# Single edits to a nanobody modelled against an acetolactate synthase small subunit

The nanobody covers a surface formed by a helix and neighbouring β-strands on the acetolactate synthase small subunit from a Candidatus Saccharibacteria bacterium. Every structure and outcome here comes from computational prediction, and none is a laboratory measurement.

Target sequence: MKREGDHTYTLTLHVWNRPGVLVRCAQVFNRRSHNIESLHVTASGDEDISIMTITAFGKPAKMHQIVMQLQKIIDVKSVAEHQEA

Starting nanobody: QVQLVESGGGSVQAGGSLRLSCAASGQTSRLAVMGWFRQAPGKEREGVAALEIRDGNTYYADSVKGRFTVSLDNAKNTVYLQMNSLKPEDTALYYCAAARVFYSGGLTVERYDYWGQGTQVTVSA

This is the structural model for those sequences.
């Protein structure tokens, strides 16, 4: 549910395609009681790497904290954060 | 640790072109973004261009749009800045930078983790 002052964020993660990576990424949101609006995982051109796309609403400071935690997950190779208008 | 080494700087007359190179070495597999920044004497460092490594998206300061192009050679871990139609106002020390996380905008100095030593670009009238 989008609240006043919230922005829409799209997070694109490149992750190793291994069991448990999805749960660990989702737990970053769950521990903060932060709703995931959508989550999609697709193949990359490398069968060992998947692309995980997460959308969420929130304020910049909280999203920054989420991004910092996501990039610390060992199976997460990279994180890109895009703030929508 | 990531090391960044710039090259390709020099002096040209206004209207000329230069191509800067930045080679990345070390633990480059987790980099999300590489970019170019510049600092003229007496001014603050400002973003010029950036490229998202995984998706190829590019970002440019308004002052260089249409004149500068950032590109990446993944095989060599090298980012380039093609600078065309150079103006005296482009005179600056140009820095390569990289980060493990990309943030919207792409040109915010404080979001970059690794920096090169800089290469001088001088554009004479």
């Amino acid at each position: 549910m989008k609240r006043e002052g919230d922005h829409t964020y799209t997070l694109t993660l490149h992750v190793w395609n291994r069991p448990g990576v999805l749960v660990r990424c989702a737990q970053v949101f769950n521990r903060r009681s932060h709703n995931i609006e959508s989550l999609h995982v697709t193949a990359s051109g490398d069968e060992d790497i998947s692309i995980m796309t997460i959308t969420a609403f929130g304020k910049p400071a909280k999203m920054h904290q989420i991004v910092m935690q996501l990039q610390k997950i060992i199976d997460v190779k990279s994180v890109a954060e895009h703030q929508e208008a | 640790q990531v090391q960044l080494v710039e090259s390709g700087g020099g002096s040209v007359q206004a209207g000329g072109s230069l191509r800067l190179s930045c080679a990345a070495s070390g633990q480059t597999s987790r980099l999300a973004v590489m970019g170019w920044f510049r600092q003229a004497p007496g001014k603050e460092r400002e973003g010029v261009a950036a490229l998202e490594i995984r998706d190829g998206n590019t970002y440019y300061a308004d002052s260089v749009k249409g004149r500068f192009t950032v590109s990446l050679d993944n095989a060599k871990n090298t980012v380039y800045l093609q600078m065309n139609s150079l103006k005296p106002e482009d005179t600056a020390l140009y820095y390569c930078a990289a980060a493990r996380v990309f943030y919207s905008g792409g040109l915010t100095v404080e979001r970059y983790d690794y920096w090169g030593q800089g290469t001088q670009v001088t554009v004479s009238a």

Residues are numbered sequentially along each chain, without an antibody numbering scheme. The binder's CDR3 loop pairs with the target strand at V79–E81 and reaches the helix at H64, V67 and Q71, while CDR2 meets target H14 and H82. Each variant is compared with the parent, the best design up to that point.

## 1. S104H

Binder S104, in CDR3, hydrogen-bonds with target E81 and Q83, largely through their backbone, and rests against H82 and Q83. S104H is expected to weaken binding. The variant cannot be placed reliably on the target, perhaps because an imidazole ring crowds these close backbone contacts.

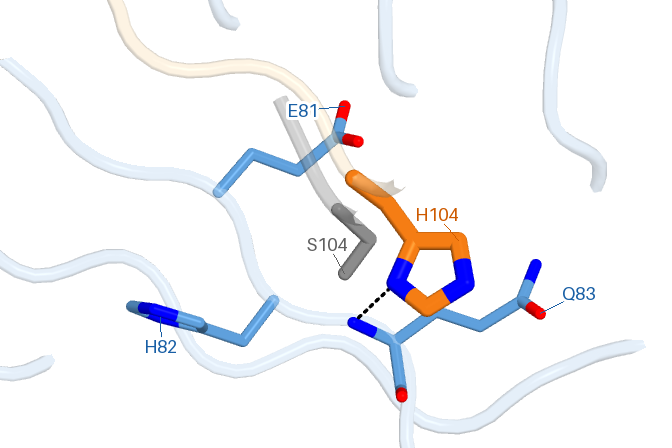
S104H near target E81, H82 and Q83, with the old side chain gray, the new one orange and target residues blue. Throughout, dashed lines are the polar contacts of just the one model drawn; some don't hold up in repeat predictions, and the text doesn't count them.

## 2. E52S

Binder E52, in CDR2, hydrogen-bonds to target H82. Carrying E52S, the binder underperforms the parent in predicted binding. No dependable binding position emerges; serine is uncharged and probably too short to reach the histidine.

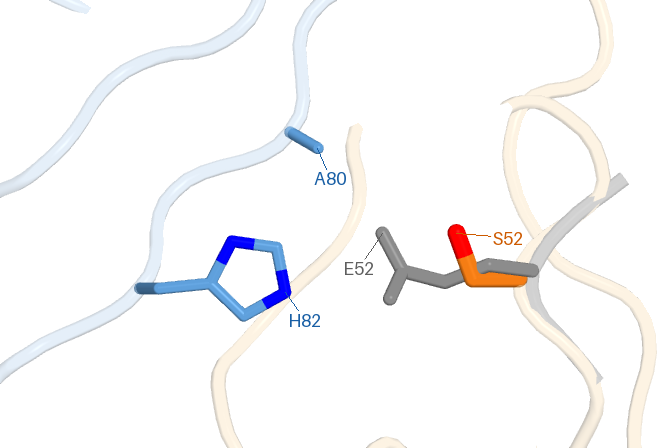
E52S laid onto the parent's pose, with target A80 and H82.

## 3. Y59R

Binder Y59, also in CDR2, makes another hydrogen bond to target H82. With Y59R, predicted affinity falls. The complex becomes uncertain, and a flexible cation may be a poor substitute for a rigid phenol beside this histidine.

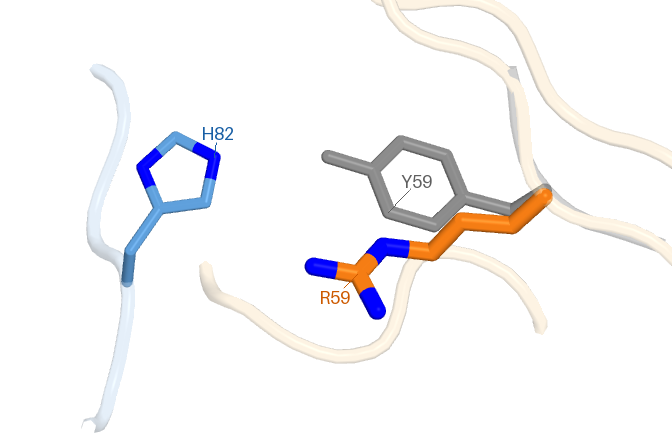
Y59R overlaid on the parent's pose, with target H82.

## 4. R54K

Binder R54, in CDR2, lies against target H14, close to the like charge of K77. R54K produces looser modelled binding than the parent. The binder's placement is unresolved. Lysine keeps the potentially repulsive charge while giving up the flat guanidinium group, which may be what suits H14.

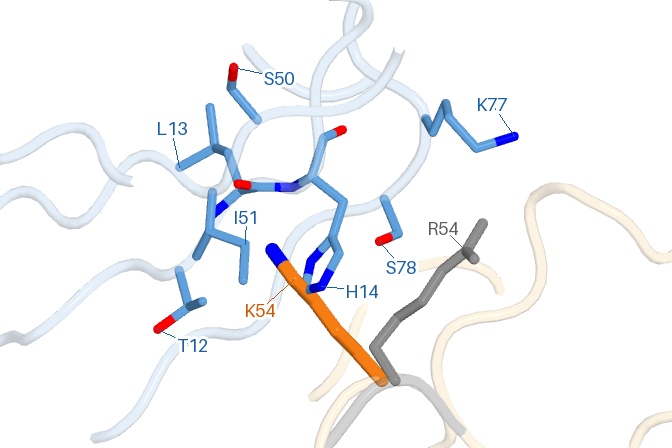
R54K superposed on the parent's pose, with target residues including T12, H14, K77 and S78.

## 5. F102Y

Binder F102, in CDR3, pairs its backbone with target V79 and E81 and sets its ring against A80 and H82. The F102Y substitution reduces predicted affinity. No convincing arrangement is found, suggesting that the added hydroxyl lacks room or a polar partner.

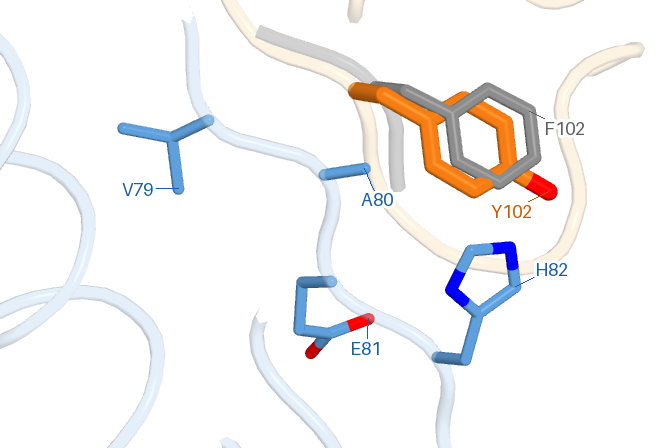
F102Y laid onto the parent's pose, with target V79, A80, E81 and H82.

## 6. S104R

S104R puts a long, charged side chain where the binder's serine bonds with target E81 and Q83. Predicted affinity is diminished relative to the parent. The docking is unreliable, and as with histidine, bulk plausibly outweighs any attraction to E81.

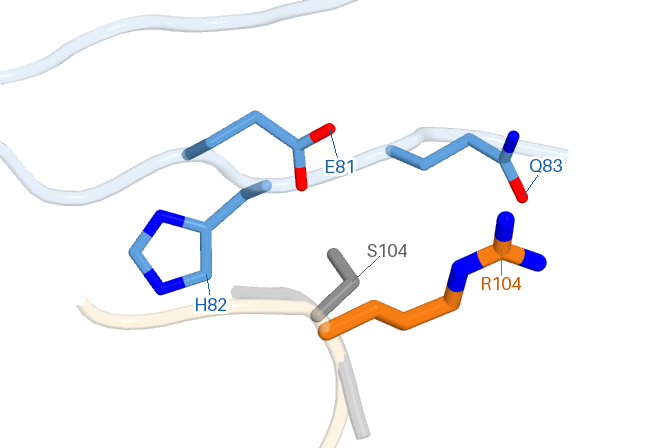
S104R overlaid on the parent's pose, with target E81, H82 and Q83.

## 7. V101T

Binder V101, in CDR3, nestles against V67 and Q71 of the target helix. There is reason to expect that V101T makes binding weaker. The variant has no well-defined position on the target. Threonine is close to valine in shape, so the likely cost is a hydroxyl in a nonpolar contact.

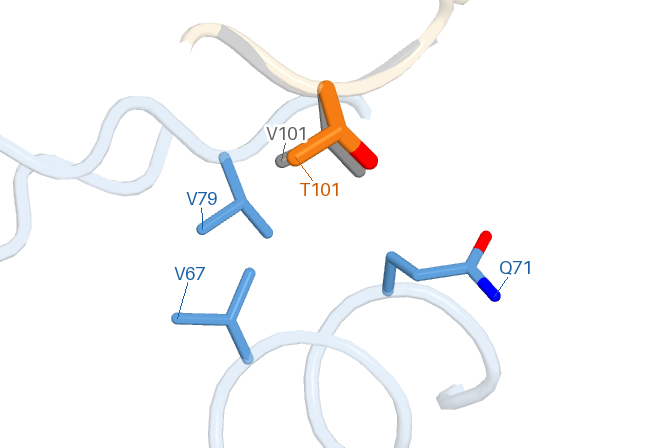
V101T superposed on the parent's pose, with target V67, Q71 and V79.

## 8. S104N

S104N replaces the binder's serine beside target E81, H82 and Q83 with a somewhat larger polar residue. This variant trails the parent in computed binding and again lacks a trustworthy pose. Hydrogen-bonding ability alone seems insufficient, and all three replacements point to a need for serine's small size.

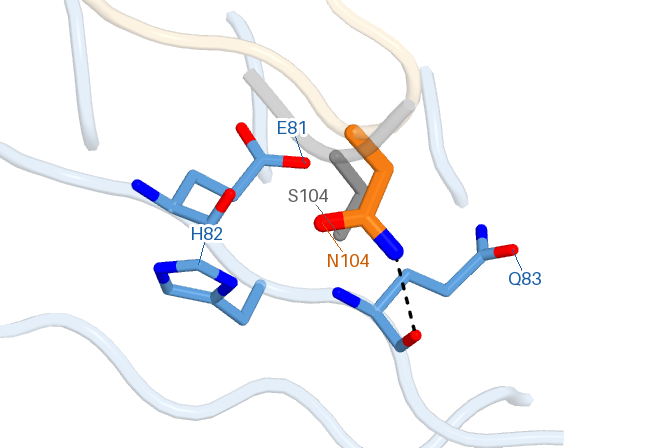
S104N with target E81, H82 and Q83.

## 9. R100S

Binder R100, in CDR3, hydrogen-bonds to Q71 on the target helix. Should the binder carry R100S, its affinity is predicted to drop. The interface cannot be modelled with confidence. Serine probably cannot reach Q71, although arginine may also help shape the loop.

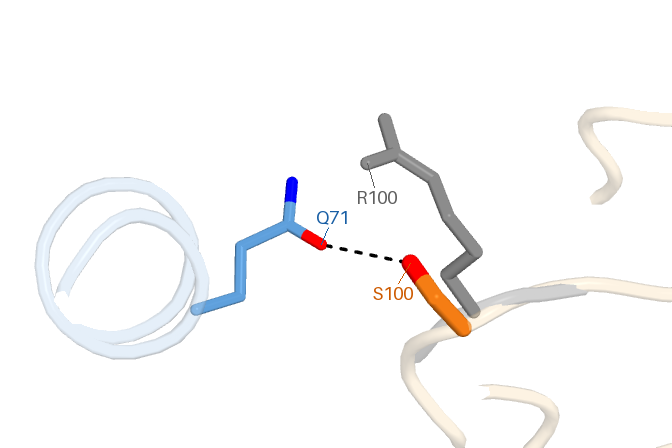
R100S with target Q71.

## 10. Y103R

Binder Y103, in CDR3, packs against target H64, V67 and E81. Y103R gives predicted binding about equivalent to the parent's. The arginine stays against H64 and E81, adding a hydrogen bond to the first and a salt bridge to the second. However, the V67 contact disappears, as does binder R111's hydrogen bond to H64. Gains and losses appear to cancel, and the edit is not kept.

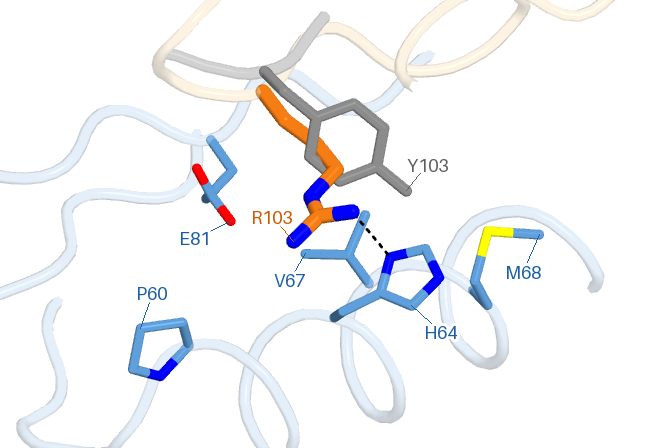
Y103R with target P60, H64, V67, M68 and E81.

## 11. F102M

F102M exchanges the binder's ring on target A80 and H82 for a flexible nonpolar chain. The substitution lowers computed affinity, and the binder settles into no clear position. Taken with F102Y, this suggests that the site prefers a flat, unsubstituted ring.

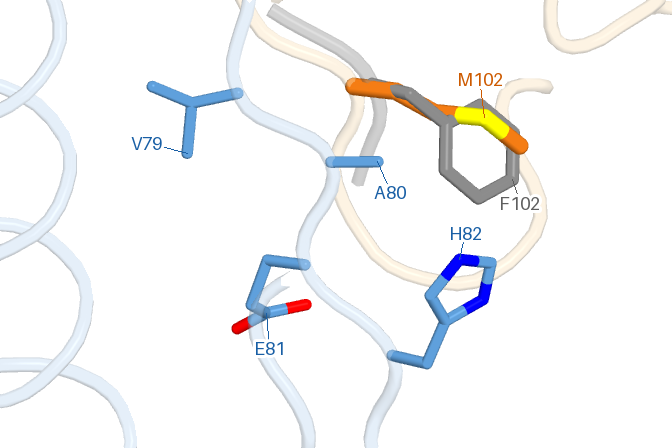
F102M with target V79, A80, E81 and H82.

## 12. E52Q

E52Q turns the binder carboxylate that bonds to target H82 into an amide of similar size. Modelled affinity declines from the parent's, and the bound arrangement is in doubt. Since reach is preserved, the negative charge, or its strength as a hydrogen-bond acceptor, probably matters.

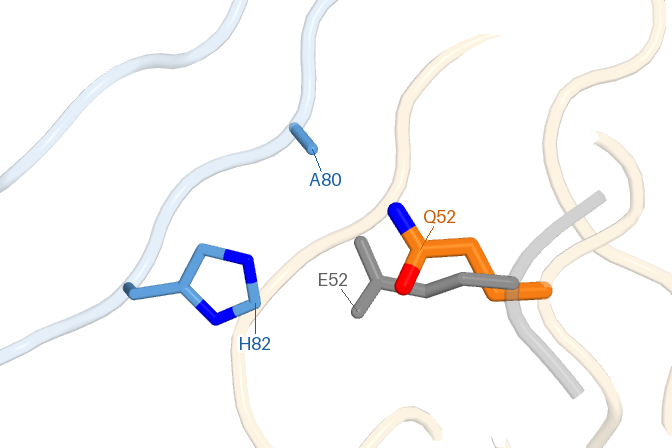
E52Q with target A80 and H82.

## 13. R111Y

Binder R111, in CDR3, lies against target H64 and hydrogen-bonds to it. R111Y is expected to strengthen binding. The tyrosine only grazes H64, while binder R30, in CDR1, gains a contact with target K77. These contacts do not clearly explain the improvement, which may involve loop shape. The R111Y variant becomes the parent.

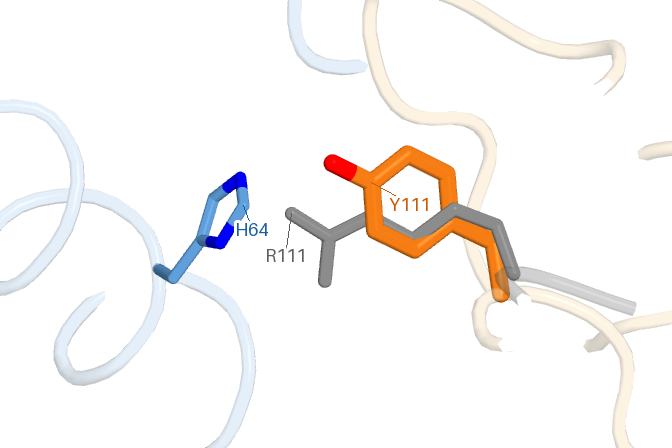
R111Y with target H64.

## 14. E52L

E52L places a nonpolar residue where the binder's glutamate bonds to target H82. This variant underperforms the new parent in predicted binding. Leucine makes only glancing contact with A80 and H82. Binder Y59 picks up a hydrogen bond to H82 in this model, but R30 loses its contact with K77. Like serine and glutamine, leucine seems unable to stand in for the carboxylate, and E52 stays.

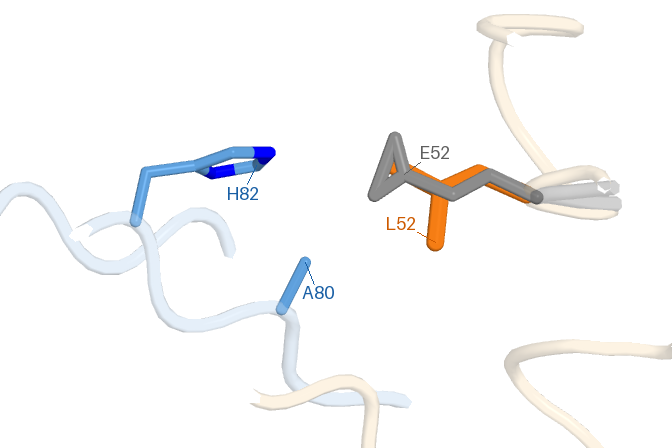
E52L with target A80 and H82.

## 15. R54W

R54W introduces an indole where the binder's arginine touches target H14 and approaches K77. With this edit, predicted affinity rises. Tryptophan packs against both H14 and K77 and hydrogen-bonds to S78. It probably benefits from offering a broad, flat face without a positive charge, whereas lysine offered the charge without the face. The parent now carries R54W/R111Y.

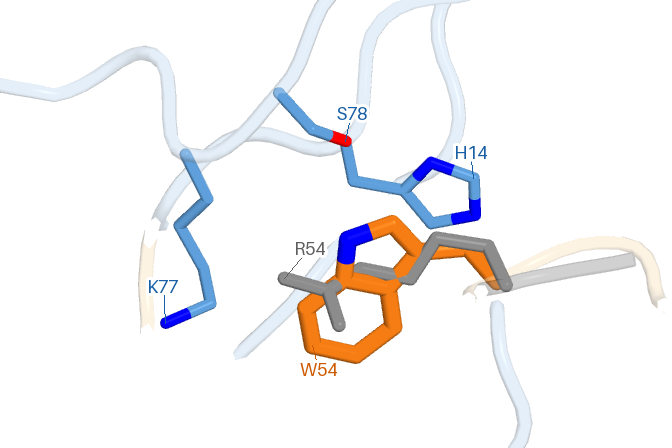
R54W with target H14, K77 and S78.

## 16. R30S

In the current parent, binder R30 hydrogen-bonds to the backbone of target V76. R30S produces roughly equivalent modelled binding. Serine merely brushes K77 and S78, but binder R100 gains hydrogen bonds to the backbone of Q71 and V79. These may offset the lost bond, or that bond may contribute little. The parent keeps R30.

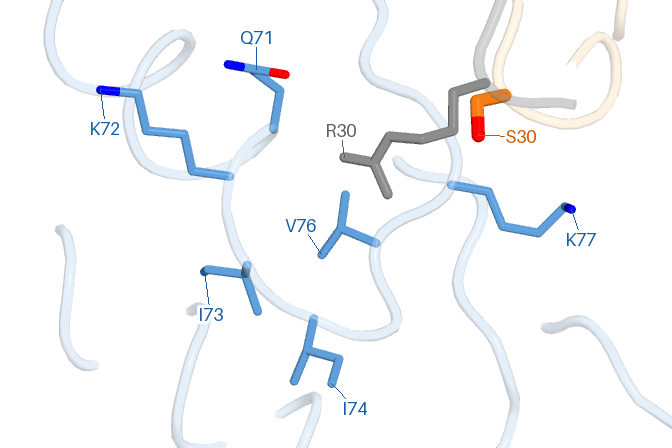
R30S with target Q71, K72, I73, I74, V76 and K77.

## 17. Y103F

Y103F removes the hydroxyl from the binder ring that rests on target H64, V67 and E81. The substitution enhances predicted affinity. Phenylalanine keeps those contacts and adds M68. A fully nonpolar ring likely suits the V67/M68 patch better, consistent with arginine leaving V67 and gaining nothing overall from its polar bonds. The edit is carried forward.

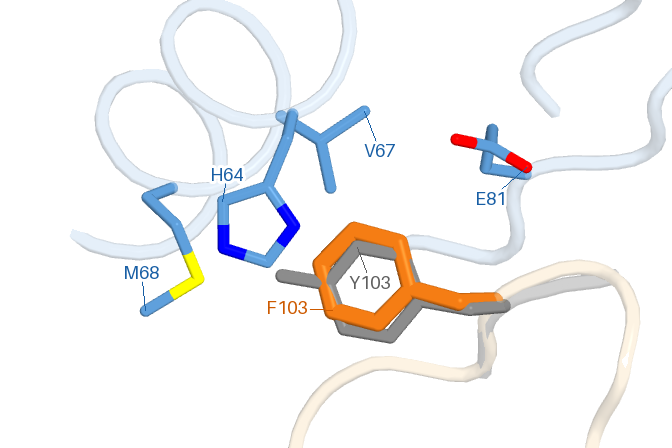
Y103F with target H64, V67, M68 and E81.

## The resulting design

The best design overall carries R54W/Y103F/R111Y. Its predicted binding is far better than that of the starting nanobody, although confidence in the modelled interface is only moderate.

Final sequence: QVQLVESGGGSVQAGGSLRLSCAASGQTSRLAVMGWFRQAPGKEREGVAALEIWDGNTYYADSVKGRFTVSLDNAKNTVYLQMNSLKPEDTALYYCAAARVFFSGGLTVEYYDYWGQGTQVTVSA

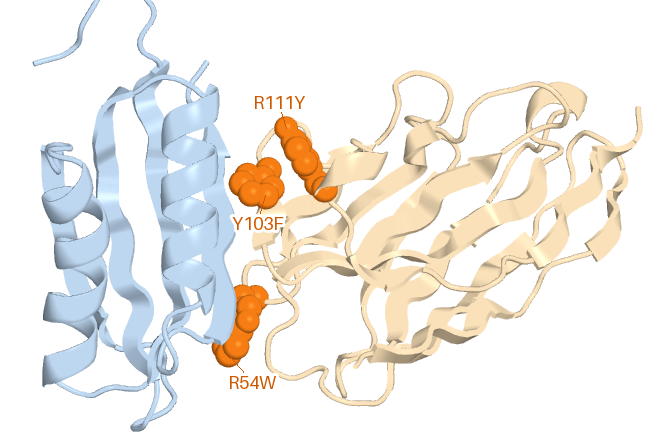
The whole final complex, with the target pale blue, the binder pale orange and side chains that differ from the start as orange spheres.

## What the target wants from a binder

The predictions favor a CDR3 that pairs with the target's backbone at V79 and E81, with binder positions 101–104 carrying the core of the interface. Position 101 suits a nonpolar valine against target V67 and Q71. Phenylalanine is preferred at 102, over A80 and H82, and at 103, against H64, V67, M68 and E81. Position 104 favors a small serine close to the backbone of E81 and Q83.

In CDR2, the predictions favor glutamate at 52 to bond with target H82, and a large neutral aromatic at 54 to meet H14, K77 and S78. Tyrosine is preferred to arginine at binder position 111, for unclear reasons, while 30 accepts arginine or serine. Binder Y59 and R100 are worth retaining, since the one replacement tried at each lowers predicted affinity, though neither makes a notable contact in the final model.

The changes to avoid, by these predictions, are added bulk at 104, side-chain hydroxyls at 101–103, a flexible chain in place of the ring at 102, loss of the carboxylate at 52, and a positive charge at 54 beside target K77.